The target was the putative acetyltransferase MW2476 from Staphylococcus aureus.

Target sequence: MTEKEKMLAEKWYDANFDQYLINERARAKDICFELNHTRPSATNKRKELIDQLFQTTTDNVSISIPFDTDYGWNVKLGKNVYVNTNCYFMDGGQITIGDNVFIGPNCGFYTATHPLNFHHRNEGFEKAGPIHIGSNTWFGGHVAVLPGVTIGEGSVIGAGSVVTKDIPPHSLAVGNPCKVVRKIDNDLPSETLNDETIK

Starting minibinder sequence: MTEKEKRTKALREKFAKMSVEELQAEINYAIDQIEKTDDPKEKKQWQNTAEIALRYLERKLMR

A model of the two together, with the target as the first chain:
Amino acid sequence: MTEKEKMLAEKWYDANFDQYLINERARAKDICFELNHTRPSATNKRKELIDQLFQTTTDNVSISIPFDTDYGWNVKLGKNVYVNTNCYFMDGGQITIGDNVFIGPNCGFYTATHPLNFHHRNEGFEKAGPIHIGSNTWFGGHVAVLPGVTIGEGSVIGAGSVVTKDIPPHSLAVGNPCKVVRKIDNDLPSETLNDETIK
Amino acid sequence: MTEKEKRTKALREKFAKMSVEELQAEINYAIDQIEKTDDPKEKKQWQNTAEIALRYLERKLMR
């Protein structure tokens, strides 16, 4: 198996010294560099770069700069996704994001892990655990999502959280480690928004 | 003021003085209490506490 095939199969793979993977990351980083130096007002150019980066035609995806990702092609996006400034998509494992997702500034989605044994780690080995982000989710700023985590639809991850385990749907979760505080009532509202309502 | 409003005001005054690290500890403590308590009223009060602390933490991280 190639190192790319190992990566996509969630096996231990050589991320650091395999020339094909090095070149794939360089391609994505060059596009990120271009995007990060393109004026916000150049909306057509930014759309072209975003579509090139993710190798698909995106549907109402907004990314505030700076933005960083490892491959780009291993990120799957739904429609109406907003990514605030200084976010990192470590997509050695697949990152899937549903529809209507708001990602606060300074968030990281980390699919890769290294061996704990430093001899193996120094040989360049990584393993990728995919991350799945359900539709209608909101991430506060400064959130880290760790390898292999699924965040269920309709959930809210509070600012400053480190998400180490799956979060069920329709849940407010916060903390390090991130834990559910309560369910969110995502039924159609029967009352007007007031000062006691949490976003 | 209701008792709920008094409690909320006191929590806001407390959390306004806290650092990021202190707010994170308050949230962790509140979550631990949510997991321990069987009383629905007490559980809701701890949920409120965690949510208020989160608002102050968010403000400090987004400055």

Nothing here was measured: all structures and effects on binding are a model's predictions.

## Trial 1: T8A, L54N, M62F

In the starting binder, Leu54 lay against the target's Gly158, Ala159 and Val174, and Met62 against its Pro105, Gly140 and Gly141. Thr8 made no lasting contact. With T8A, L54N and M62F, the design was predicted to bind slightly more tightly and became the reference, the best design so far and the basis for further replacements.

Asn54 stayed against Gly158 and Val174 and added a hydrogen bond to the Ala159 backbone, while Phe62 exchanged Gly140 for target His142. Loop backbones often offer polar partners, so the new bond may have helped, though no replacement was tested alone.

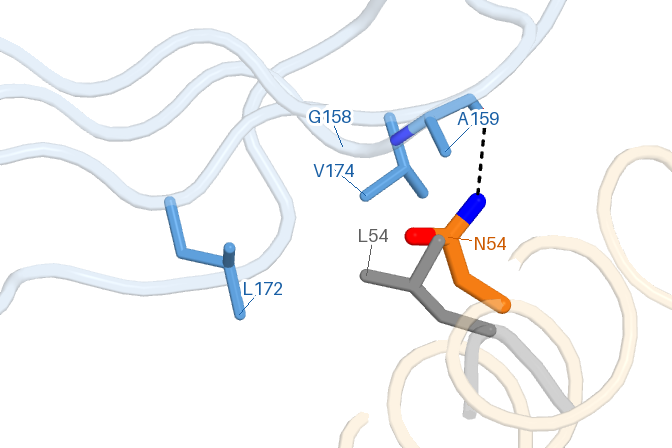
L54N beside target Gly158, Ala159 and Val174, with the old side chain gray, the new one orange and target residues blue. Dashes in these pictures mark polar contacts in a single prediction; the discussion ignores those that don't recur across predictions.

## Trial 2: N28D, N54Y, F62S

N28D and N54Y replaced two binder asparagines that hydrogen-bonded to the target backbone, at Asn176 and Ala159 respectively. F62S removed the ring resting on target Pro105, Gly141 and His142. This variant was predicted to bind far more weakly.

It had no reliable placement on the target. Aspartate lacks asparagine's hydrogen-bond donor, tyrosine needs more room and serine covers little surface, so any of the three could have contributed.

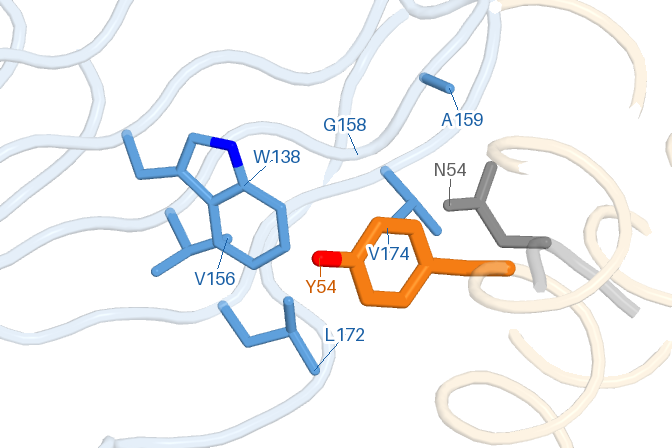
N54Y among target Trp138, Gly158, Ala159 and Val174.

## Trial 3: K4R, D38T, L57Y

Of the binder residues changed by K4R, D38T and L57Y, Leu57 grazed target Ala159 and Gly160, and the others had no steady partner. Predicted binding was much weaker than for the reference.

The model could not settle on a complex, and the sparse original contacts did not explain so large a loss.

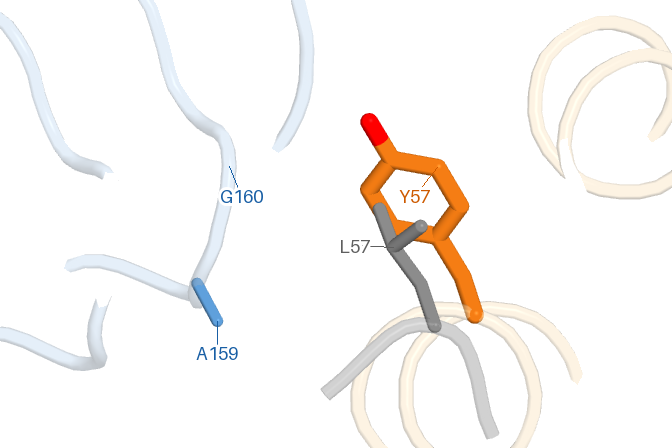
L57Y next to target Ala159 and Gly160.

## Trial 4: N54Y, R55E, L61S

N54Y, R55E and L61S all fell in the binder's third helix. Asn54 bonded to target Ala159, Leu61 leaned on target His142 and Ala159, and Arg55 had no regular contact. Together they gave a design predicted to bind far more weakly.

No dependable pose emerged. Tyrosine may have crowded the spot where the helix closely approached the target, and serine probably could not supply leucine's nonpolar contact.

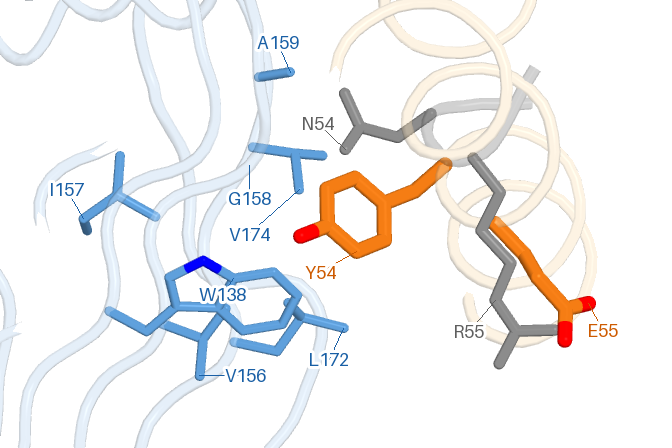
N54Y and R55E with target Trp138, Gly158, Ala159 and Val174.

## Trial 5: N48D, E58T

N48D changed a binder residue with no stable target contact, while E58T shortened Glu58, which rested on target Ala159. The pair was predicted to bind more weakly than the reference.

Thr58 only brushed Ala159. Some contacts formed elsewhere, but binder Ala50 lost target Val181 and Asn54 lost target Gly158. Threonine's short reach and poorer fit in helices may have loosened this face.

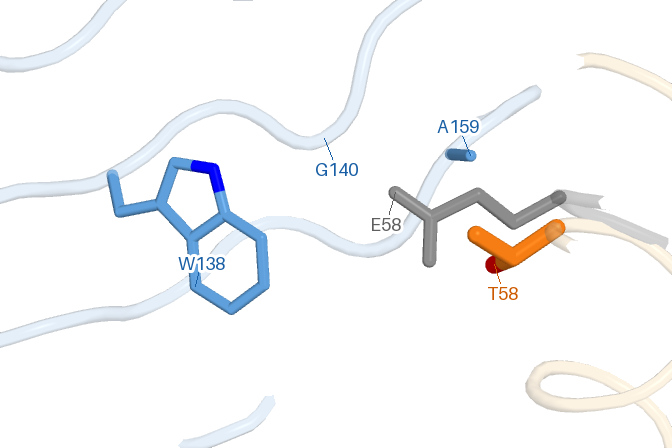
E58T near target Trp138, Gly140 and Ala159.

## Trial 6: I31A, N54L, R55E

I31A trimmed a side chain touching target Val174 and Lys179, N54L removed the amide bonded to target Ala159, and R55E reversed a charge without a steady partner. Predicted binding was essentially unchanged, and the reference stayed.

Leu54 sat against Gly158 and Ala159, and Ala31 kept only Lys179. Binder Asp32 gained a salt bridge to that lysine, while packing around target Val181 thinned. Gains and losses may have cancelled. The hydrogen bond from position 54 was evidently dispensable in this combination.

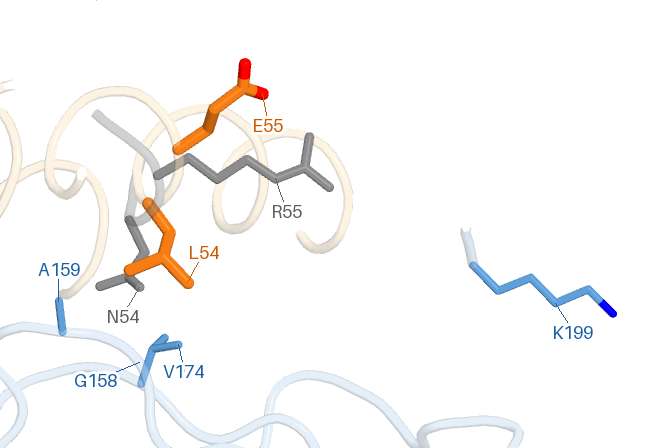
N54L and R55E alongside target Gly158, Ala159 and Val174.

## Trial 7: N54V, L57M

Binder Asn54 contacted target Gly158, Ala159 and Val174, and Leu57 skimmed Ala159 and Gly160. After N54V and L57M, the design was predicted to bind much more weakly.

Its position on the target was uncertain. Valine branches closer to the backbone than leucine or asparagine and may have fitted poorly, although methionine's part could not be separated.

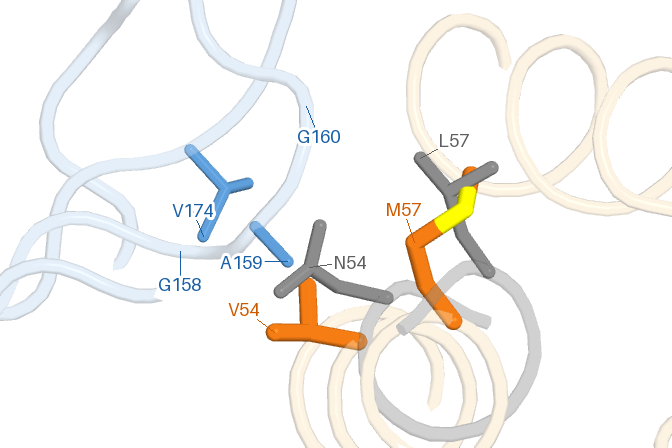
N54V and L57M beside target Gly158, Ala159, Gly160 and Val174.

## Trial 8: E13A, I31V, N48D

I31V took one carbon from the side chain touching target Val174 and Lys179. E13A and N48D altered binder positions without lasting contacts. The result was predicted to bind more tightly, and all three entered the reference.

Val31 kept Lys179, which also gained a salt bridge from binder Asp32 and packing from binder Glu35. The same contacts had appeared with Ala31, suggesting that a smaller residue let the acids gather around the lysine. The tolerance of N48D here also pointed to E58T as the likelier problem in trial 5.

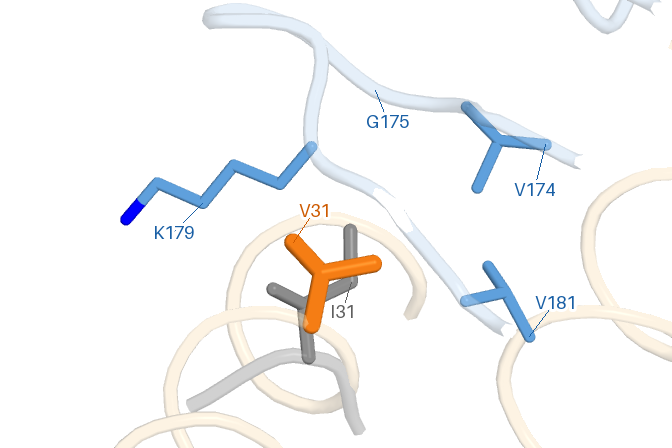
I31V with target Val174, Lys179 and Val181.

## Trial 9: E51W, E58W, F62L

Binder Glu51 touched target Leu172 and formed a salt bridge with target Arg182. Glu58 met the target at Ala159, and Phe62 at Pro105 and Gly141. With E51W, E58W and F62L, the model predicted far weaker binding.

Both tryptophans reached target Trp138, and Trp51 also contacted Leu172, Val174 and Lys199. However, the Arg182 bridge disappeared, as did that between binder Asp32 and target Lys179. Extra aromatic surface apparently could not make up for the lost charge pairs.

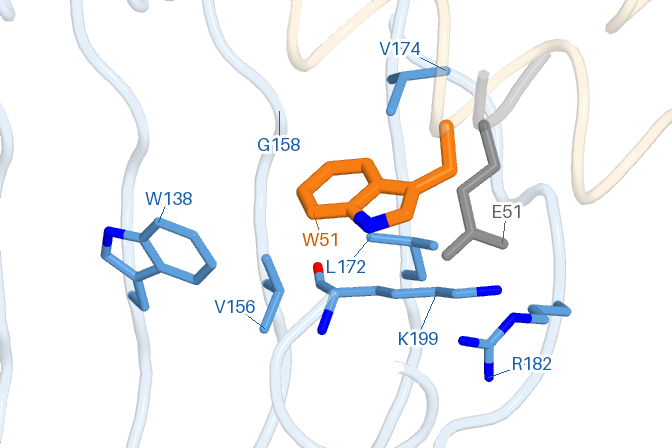
E51W amid target Trp138, Leu172, Val174, Arg182 and Lys199.

## Trial 10: L57Y, E58T

L57Y and E58T changed binder neighbours, with Leu57 lightly touching target Ala159 and Gly160 and Glu58 lying on Ala159. This design was predicted to bind more weakly.

Tyr57 made fuller contact with both residues, and Thr58 kept Ala159. Elsewhere, binder Asp32 lost its salt bridge, and target Val181 lost its packing with binder Ile34 and its hydrogen bond with binder Gln47. A closer fit at the loop may have shifted the binder off the target's strand.

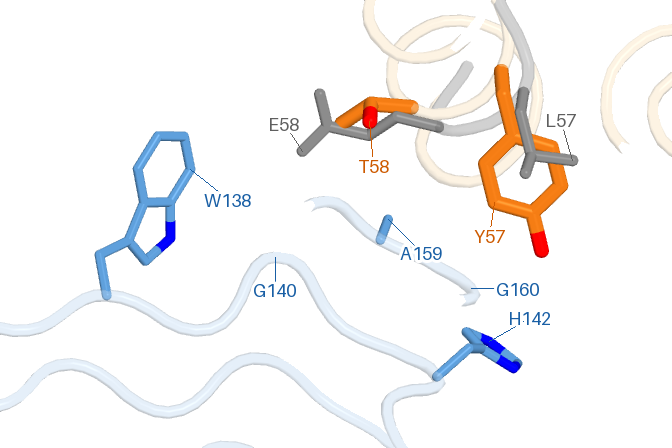
L57Y and E58T near target His142, Ala159 and Gly160.

## Trial 11: E51V, N54Y, L61S

E51V, N54Y and L61S replaced the binder's partners for target Arg182, the Ala159 backbone and His142, respectively. Compared with the reference, the variant was predicted to bind far more weakly.

As in both earlier trials containing Tyr54, no convincing complex formed. That pattern suggested limited room at position 54, although tyrosine always came with other replacements.

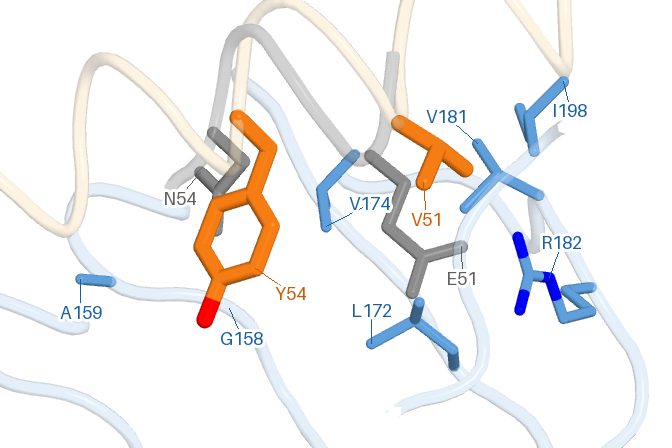
N54Y and E51V with target Ala159, Leu172, Val174 and Arg182.

## Trial 12: Y29E, F62L

Binder Tyr29 had no persistent target contact, whereas Phe62 lay on target Pro105 and Gly141. Y29E and F62L yielded a design predicted to bind more tightly, which became the reference.

Leu62 touched only Pro105, and binder Leu61 regained a backbone hydrogen bond to target His142 seen in the starting design. The smaller side chain may have let the helix end settle. F62L had not restored this bond in trial 9, however, and Y29E may also have contributed.

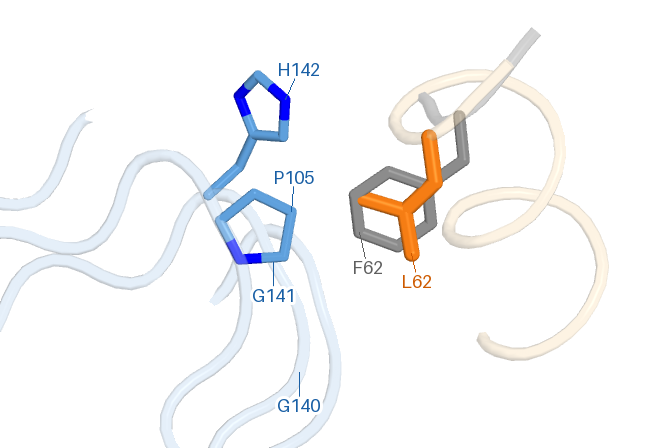
F62L beside target Pro105, Gly141 and His142.

## Trial 13: N28Y, A50M, L61T

Binder Asn28 bonded to the backbone of target Asn176, Ala50 sat against target Val181, and Leu61 engaged target His142 and Ala159. Much weaker binding was predicted after N28Y, A50M and L61T.

The binder could not be placed with confidence. Two bulkier residues may have obstructed close approach, while threonine offered less nonpolar surface than leucine.

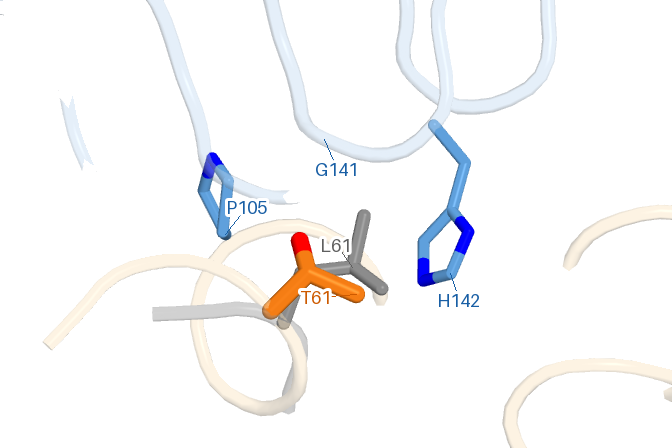
L61T near target Pro105, Gly141 and His142, with the old binder laid onto the new pose.

## Trial 14: I34V, L62F

I34V shortened a side chain resting on target Val181, and L62F returned a ring to the position touching target Pro105. The design was predicted to bind more weakly than the reference.

Val34 made only glancing contact with target Val180 and Val181. Phe62 recovered target Gly141, but binder Leu61 lost its bond to His142, mirroring trial 12. Either loss could have accounted for the decline.

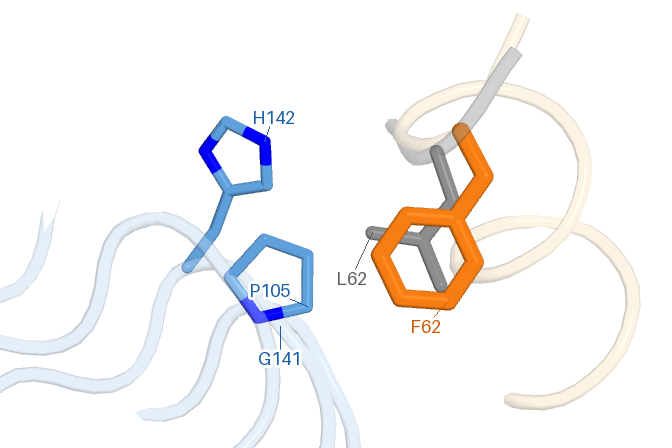
L62F next to target Pro105, Gly141 and His142.

## Trial 15: N28I, L57I

N28I removed the amide bonded to target Asn176, and L57I reshaped a residue at the fringe of target Ala159 and Gly160. With both, the binder was predicted to bind far more weakly.

Each isoleucine scarcely reached the target. Binder Gln24 found new backbone hydrogen bonds, but Asp32, Ile34 and Glu35 lost contacts with target Lys179 or Val181. Asn28 may therefore have helped align the second helix.

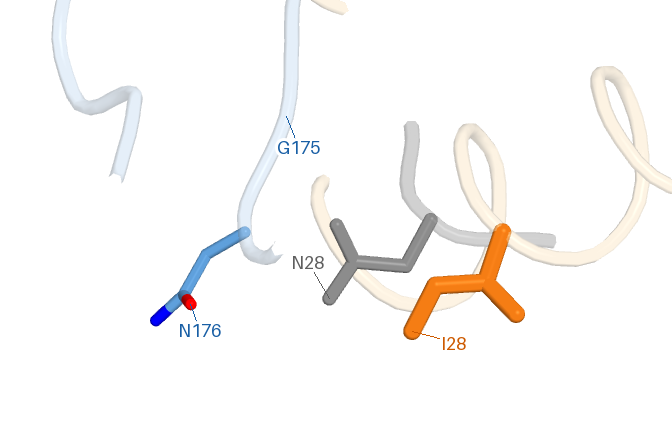
N28I beside target Gly175 and Asn176.

## Trial 16: D32W, Q47F, L62Q

Binder Asp32 paired with target Lys179, Gln47 touched target Val181 and bonded to its backbone, and Leu62 covered target Pro105. D32W, Q47F and L62Q greatly weakened predicted binding.

No trustworthy pose remained. The aromatic replacements could not reproduce the salt bridge or glutamine's hydrogen bond, a plausible cause, and position 62 had also become polar.

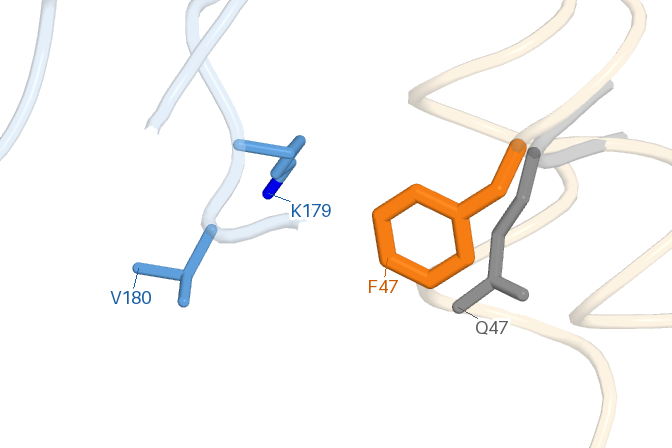
Q47F near target Lys179 and Val180, with the old binder laid onto the new pose.

## The resulting design

The best design overall came from trial 12 and was predicted to bind far more tightly than the start. It carried T8A, E13A, Y29E, I31V, N48D, L54N and M62L.

Final sequence: MTEKEKRAKALRAKFAKMSVEELQAEINEAVDQIEKTDDPKEKKQWQDTAEIANRYLERKLLR

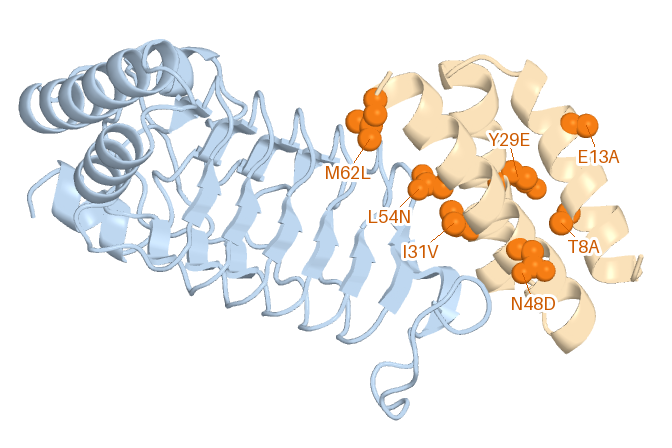
The final complex, with the target pale blue, the binder pale orange and side chains that differ from the start as orange spheres.

On the binder's second helix, the predictions favored a compact Val31 and acidic Asp32 and Glu35 around target Lys179. Nonpolar Ile27 and Ile34 covered target Val174 and Val181, and the Asn28 amide met the backbone of target Asn176.

On the third helix, they favored polar Gln47 and small Ala50 against target Val181, and acidic Glu51 opposite target Arg182. Near target Ala159, asparagine suited position 54, with leucine tolerated, and glutamate seemed preferable to threonine at 58. Leucines at 61 and 62 met target His142 and Pro105.

The predictions disfavored designs with tyrosine or valine at 54, small polar residues at 61, no amide at 28, or aromatics in place of the salt-bridging acids. Because replacements always came in groups, these preferences remained inferences, but preserving charge pairs and close packing generally fared better than adding bulk.